An exposed glutamate was the most distinctive residue of this site on 2-oxo-4-hydroxy-4-carboxy-5-ureidoimidazoline decarboxylase: the starting design, a 94-residue minibinder, paired arginines with its charge and laid valines against it. All structures and binding outcomes here were computed, and none was measured experimentally.

Target sequence: MQTMTAPMIAPLRLEDVNALSERAFVELLGEVFEHSPWVASRAFAARPFADISALHTAMVHEMQRANQAEKLALLCAHPELAGKAAQRGELTSASTQEQSRAGLNALNPQEMQRITDLNTAYRARHGFPFIVCVGQHTKDSIFSVFAQRVANAPAQEQVEALSQVTAIALLRLNKLISH

Starting binder: MLTRRERRRIVRRGKRLLRKLRKVFPELTRDSQRLYRILQRRVELVEDNPATDDEMMNVDIFTKVLTRVVRRDQREARRRFRAGLGPAPPLLVL

The two are predicted to dock like this:
């Protein structure tokens, strides 16, 4: 099924992104990786980007070649699901929209207690907050996958968490650069 | 997800920024001029067509990005002016 909106509008093209200075490029794309603008800054050198996939690949490459401390800082920069920052309205607009879409902004008391316990157990075991691309889940599947990932070996879970970060980044890029 | 009230507020903020910057457009940096045109096209998109929540949120994002870039450019221009290295920047209230 094809939508017929493309001929009317060309709002943001990769051409526009490729034309920005590094400072403006990082202002636009720096939060694609949560509070980690160094990813966009390092990926800038790979311009021009042929398409969104190339841009995403360049950013993921820079994240994956980063040292362990930088990877941990990236992971730790993410908010907990339904955590204290979400309750205080301190999330970015992107993070707020993502959690709201999964129903995580309106948990009942039992659900709030369960997610608090999971957040606590996860952080205690793995050393960073639980990260999931919520657009792939319902509220119930989030609770299920959260419980499973608490139990993962820490090294395995770091790989999985970084995989989720790359998925979130692609979602954010596709929303920003909508052909 | 976004209410009609929230959608109207997003559009109003974007349009207000565009109106303020239009007055000084030739004096904006090239980055600010590019971002201005992007925001302008995004606002036109959501005014002329039914808009998804994502398209509305893009207007909000680009309004914030352009605001930050202009503020940063203004700070740099003021520093250069105080050091005798360039003209005074235009007066803007963002």
């Amino acid at each position: 099924m094809q939508t017929m909106t493309a001929p009317m509008i060309a709002p943001l093209r990769l051409e526009d992104v490729n034309a920005l200075s590094e400072r403006a490029f990082v202002e636009l794309l720096g939060e694609v990786f949560e509070h980690s603008p160094w990813v966009a800054s390092r990926a800038f050198a790979a311009r021009p980007f042929a398409d969104i996939s190339a841009l995403h690949t360049a950013m993921v490459h820079e994240m994956q070649r980063a040292n362990q401390a930088e990877k941990l800082a990236l992971l730790c920069a993410h908010p907990e699901l339904a955590g204290k920052a979400a309750q205080r309205g301190e999330l970015t607009s992107a993070s707020t929209q993502e959690q709201s879409r999964a129903g995580l902004n309106a948990l009942n008391p039992q659900e709030m207690q369960r997610i608090t316990d999971l957040n606590t157990a996860y952080r205690a075991r793995h050393g960073f907050p639980f990260i999931v691309c919520v657009g792939q889940h319902t509220k119930d599947s989030i609770f299920s996958v959260f419980a499973q990932r608490v139990a993962n070996a820490p090294a395995q879970e770091q790989v999985e968490a970084l995989s989720q970060v790359t998925a979130i980044a692609l979602l954010r890029l596709n929303k920003l650069i909508s052909h | 997800m976004l209410t009609r009230r929230e959608r109207r507020r997003i559009v109003r903020r974007g349009k207000r920024l565009l109106r303020k910057l239009r007055k000084v457009f030739p004096e904006l940096t090239r980055d600010s001029q590019r971002l201005y045109r992007i925001l302008q096209r995004r606002v036109e998109l959501v005014e002329d067509n039914p808009a998804t929540d994502d398209e509305m949120m893009n207007v909000d994002i680009f309004t914030k990005v352009l605001t930050r870039v202009v503020r940063r450019d203004q700070r740099e221009a003021r520093r250069r002016f105080r050091a005798g290295l360039g003209p005074a920047p235009p007066l803007l209230v963002l």

That glutamate was target E27. The binder's third helix covered it and neighbouring L28, reaching as far as K175 and R101, while its second helix lay along target residues P11 to A24. Each step was made on the best design so far, called the reference.

## Step 1: K64E

Binder K64, in helix 3, hydrogen-bonded to target S93. With K64E, the binder was predicted to be a looser partner, and the reference stayed. The variant could not be placed reliably, but glutamate may have been unable to replace lysine as a hydrogen-bond donor.

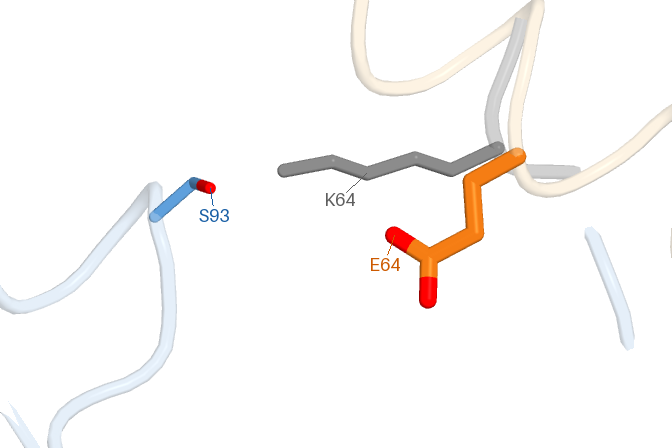
K64E beside target S93, with the old side chain gray, the new one orange and target residues blue. Dashes in these pictures mark polar contacts in a single prediction; the discussion ignores those that don't recur across predictions.

## Step 2: N58Y

Binder N58, also in helix 3, hydrogen-bonded to the backbone of target K175. When it became tyrosine, modelled engagement was greatly impaired. No dependable complex emerged; the ring was plausibly too large for a spot so near the target's main chain.

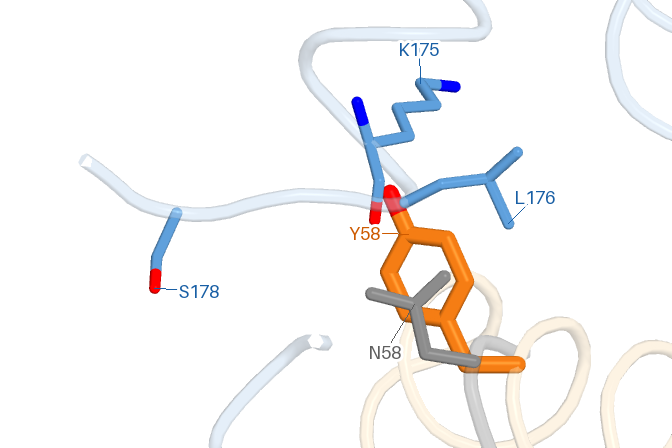
N58Y with target K175, L176 and S178.

## Step 3: K64E and V65M

This step paired K64E, at the contact with target S93, with a replacement of binder V65, which rested against target E27 and L28. Binding was expected to fall far below the reference. The geometry was uncertain, though the drop exceeded that of K64E alone, suggesting that the longer methionine added a penalty.

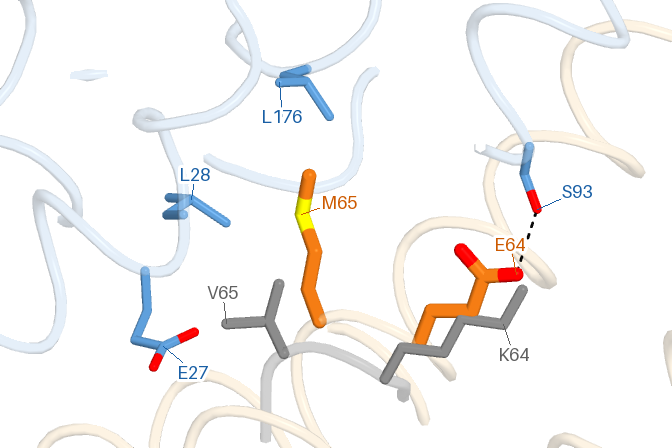
V65M and K64E with target E27, L28, S93 and L176.

## Step 4: N49V and V69F

Binder loop residue N49 only grazed target M8, while V69 in helix 3 leaned on target E27. Together, the replacements reduced predicted engagement. Phenylalanine may have crowded E27, but there was no trustworthy pose, and neither change was tried alone.

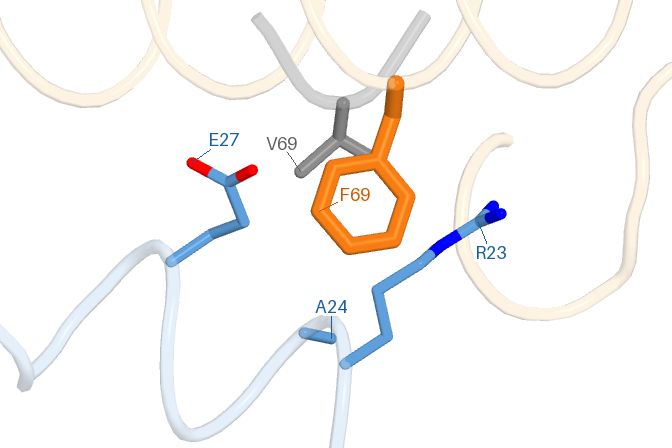
V69F with target R23, A24 and E27.

## Step 5: D54L

Binder D54, early in helix 3, formed salt bridges with target R101 and K175. It was changed to leucine, and a large computed impairment followed, leaving the starting design as the reference. The new contacts were unresolved, but removing a negative charge from between basic side chains was the likely cost.

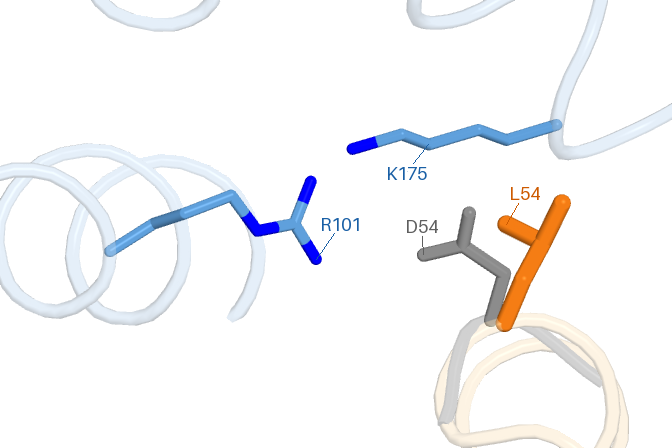
D54L laid onto the earlier design's pose, with target R101 and K175.

## Step 6: D48N and I61H

Binder D48 in helix 2 had no lasting target contact, and I61 in helix 3 sat against target L176. The result of both replacements was a large predicted improvement, and this variant became the reference.

H61 kept the L176 contact and added a hydrogen bond to the backbone of target L28, which isoleucine's side chain cannot make. N48 remained unengaged, while binder E76 gained a salt bridge with target R23. The new bonds may have helped, but this step did not separate the replacements.

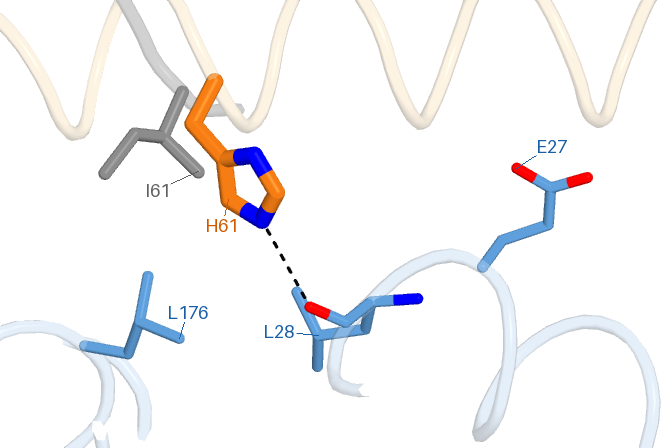
I61H with target E27, L28 and L176.

## Step 7: R42A

In the reference, binder R42 in helix 2 lay against target P11 and H179 and hydrogen-bonded to the backbones of L176 and H179. With alanine there, the binder was modelled as a far tighter partner, and R42A was carried forward.

A42 touched only P11. However, binder R34 gained packing and a salt bridge with target D16, and binder R41 bonded to the P11 backbone, although binder L35 eased away from target L20. Removing a long side chain probably let helix 2 settle better.

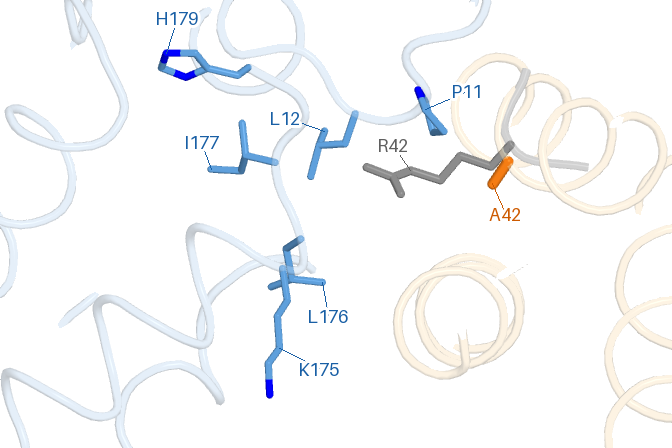
R42A with target P11, L12, K175, L176, I177 and H179.

## Step 8: H61I

This replacement restored isoleucine at binder H61, which touched target L28 and L176 and bonded to the L28 backbone. Engagement was predicted to be preserved, and the reference kept histidine. I61 retained only the L176 contact, so the hydrogen bond appeared dispensable, at least with A42 present. That argued for caution in crediting step 6 to histidine alone.

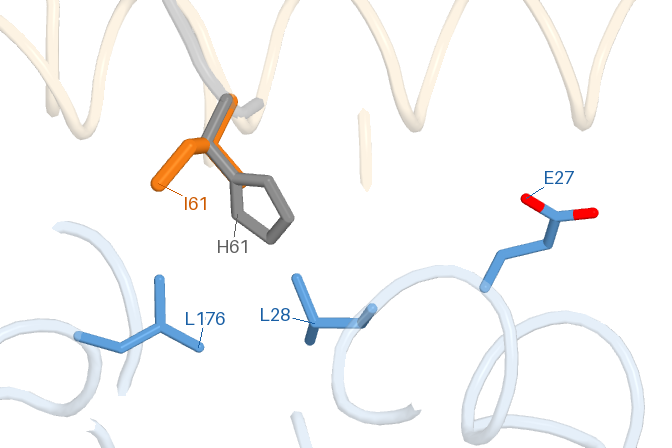
H61I with target E27, L28 and L176.

## Step 9: R72Y and D73S

Binder R72, late in helix 3, formed a salt bridge with target E27 but lay against the like-charged R23, which binder D73 merely brushed. With both replaced, binding was expected to stay level, and the reference held.

Y72 rested on R23, S73 had no steady partner, and binder R68 and V69 added packing on target E27 and A24, respectively. Relief of repulsion may have offset the lost salt bridge.

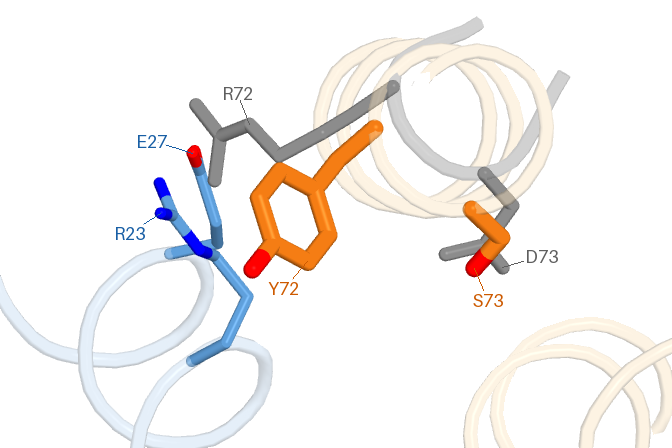
R72Y and D73S with target R23 and E27.

## Step 10: M1E and R41P

The binder's N-terminal M1 lay against target S100 and R101. R41 in helix 2 bonded to the backbones of target A10 and P11 and paired with D16, despite sitting against R13. Modelled engagement was reduced in the double variant, which was dropped.

E1 only skimmed S100, P41 made no stable contact, and nearby packing shifted. Proline probably both removed an anchor and distorted the helix, though M1E may have contributed.

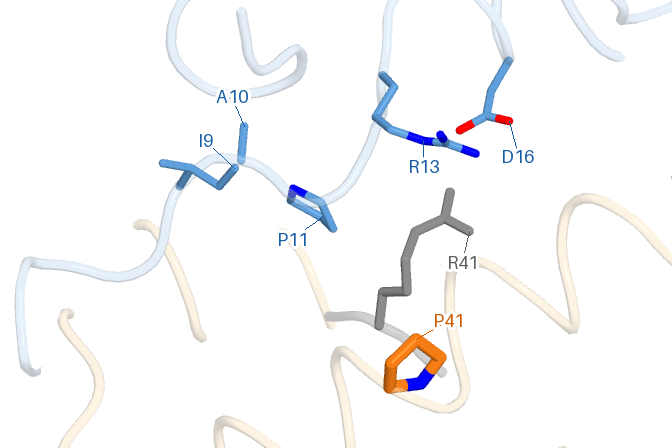
R41P with target I9, A10, P11, R13 and D16.

## Step 11: L35A and N49Q

Binder L35 in helix 2 lightly touched target L20 and A24, and loop residue N49 had no regular partner. What followed the replacements was a severe predicted impairment.

Neither new residue engaged the target. Despite some added packing elsewhere, binder D31 lost its bond to the target S21 backbone, and R34 lost target D16. L35 may have helped position the helix, but its role was not isolated.

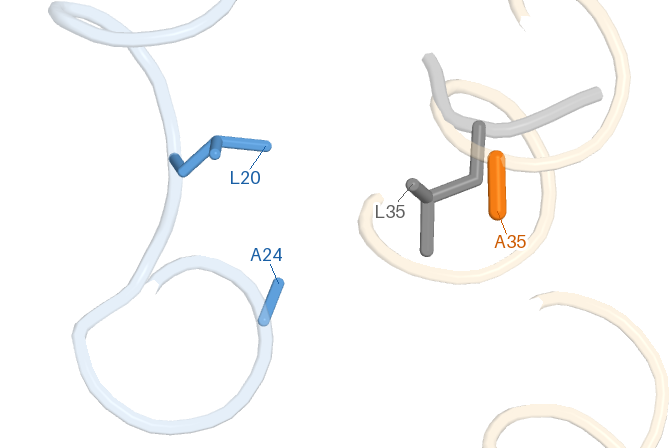
L35A with target L20 and A24.

## Step 12: V65Y

Binder V65 fitted against target E27 and L28. Tyrosine there resulted in a large computed loss of binding. Y65 touched E27 and A24 and bonded to the A24 backbone, but left L28, while binder D31, R34 and R41 each lost contacts. As with methionine, extra size probably disturbed the fit.

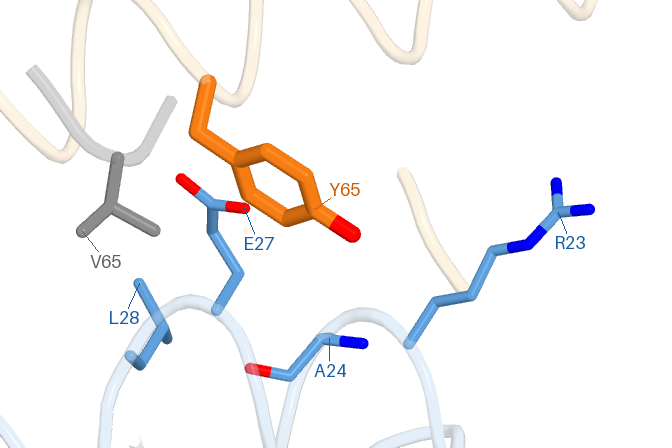
V65Y with target R23, A24, E27 and L28.

## Step 13: E55Q and R72H

Binder E55 in helix 3 had no persistent contact, whereas R72 met target R23 and E27. With these replacements, the binder was predicted to be an essentially unchanged partner, and neither was kept. Q55 stayed free, and H72 touched and hydrogen-bonded to R23. Again, the salt bridge from position 72 seemed exchangeable for a more compatible contact with R23.

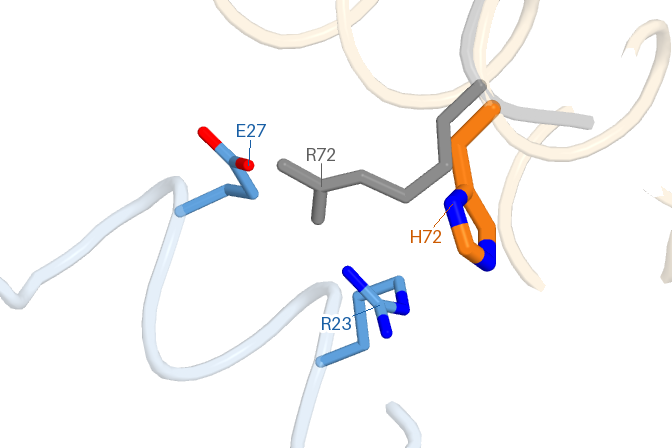
R72H with target R23 and E27.

## Step 14: D60T

Binder D60 in helix 3 made only glancing contact with target S93. When it became threonine, modelled engagement was preserved, and the reference stood. T60 had no steady contact, consistent with a peripheral position.

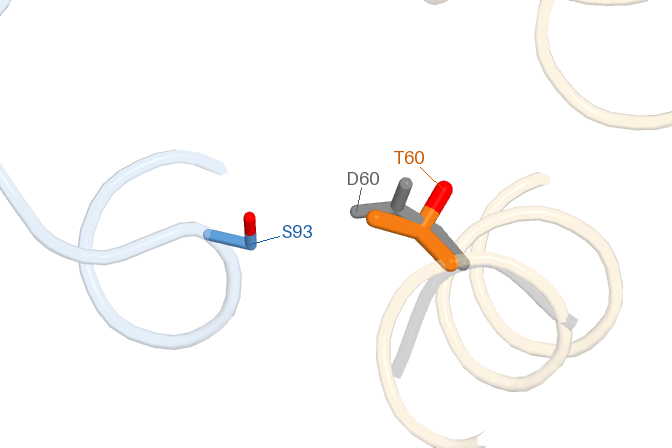
D60T with target S93.

## Step 15: F62S

Binder F62 in helix 3 nestled against target L12 and L28. With serine there, binding was expected to decrease. S62 held neither leucine, and binder R34 and R41 lost their bonds to target D16 and A10, respectively. A small polar group likely left this hydrophobic patch poorly covered.

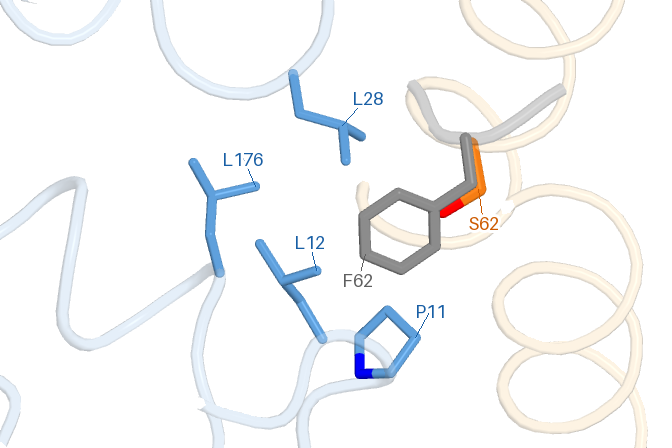
F62S with target P11, L12, L28 and L176.

## Step 16: E76N

Binder E76 in helix 3 formed a salt bridge with target R23. Predicted engagement with asparagine was comparable to the reference, which was retained. N76 had no lasting contact, suggesting that this outlying salt bridge contributed little.

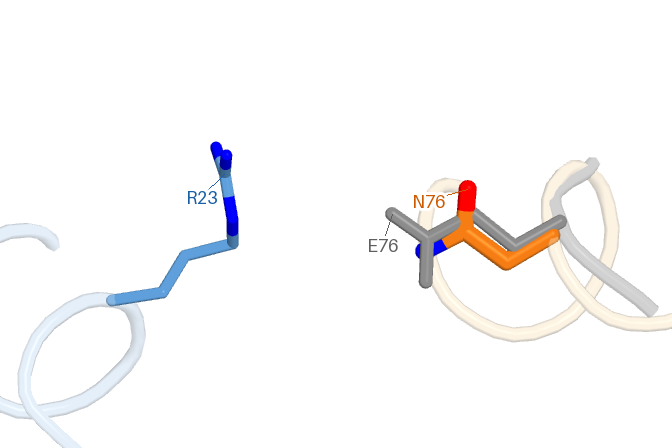
E76N with target R23.

## The overall picture

The best design was the reference from step 7, carrying R42A, D48N and I61H. It was predicted to bind far better than the start.

Final binder: MLTRRERRRIVRRGKRLLRKLRKVFPELTRDSQRLYRILQRAVELVENNPATDDEMMNVDHFTKVLTRVVRRDQREARRRFRAGLGPAPPLLVL

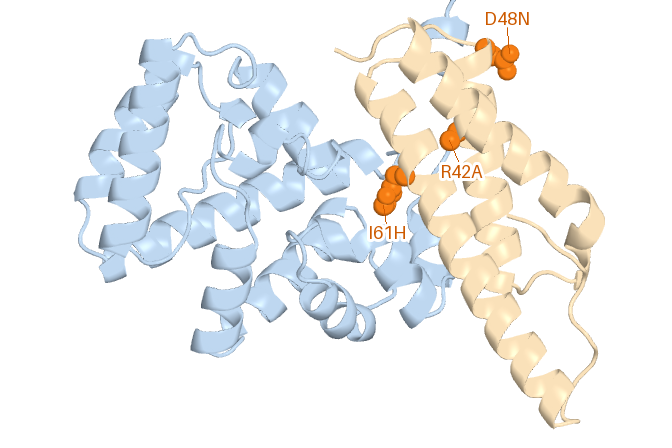
The whole final complex, with the target pale blue, the binder pale orange and side chains that differ from the start as orange spheres.

On binder helix 3, the predictions favored an acid at 54 facing target R101, a small hydrogen-bond donor at 58 for the K175 backbone, a large hydrophobic residue at 62 over L12 and L28, and compact valine at 65. Lysine was preferred to glutamate at 64. Position 61 accepted histidine or isoleucine, and 55, 60, 72, 73 and 76 tolerated the replacements tried.

On helix 2, they favored alanine over arginine at 42, with R34 and R41 reaching target D16. Keeping L35, R41 and, on helix 3, V69 also looked prudent, though that evidence came from paired replacements. The changes to avoid, by these predictions, were added bulk at 58 or 65, loss of the charge at 54, a small polar residue at 62 and, probably, proline within helix 2.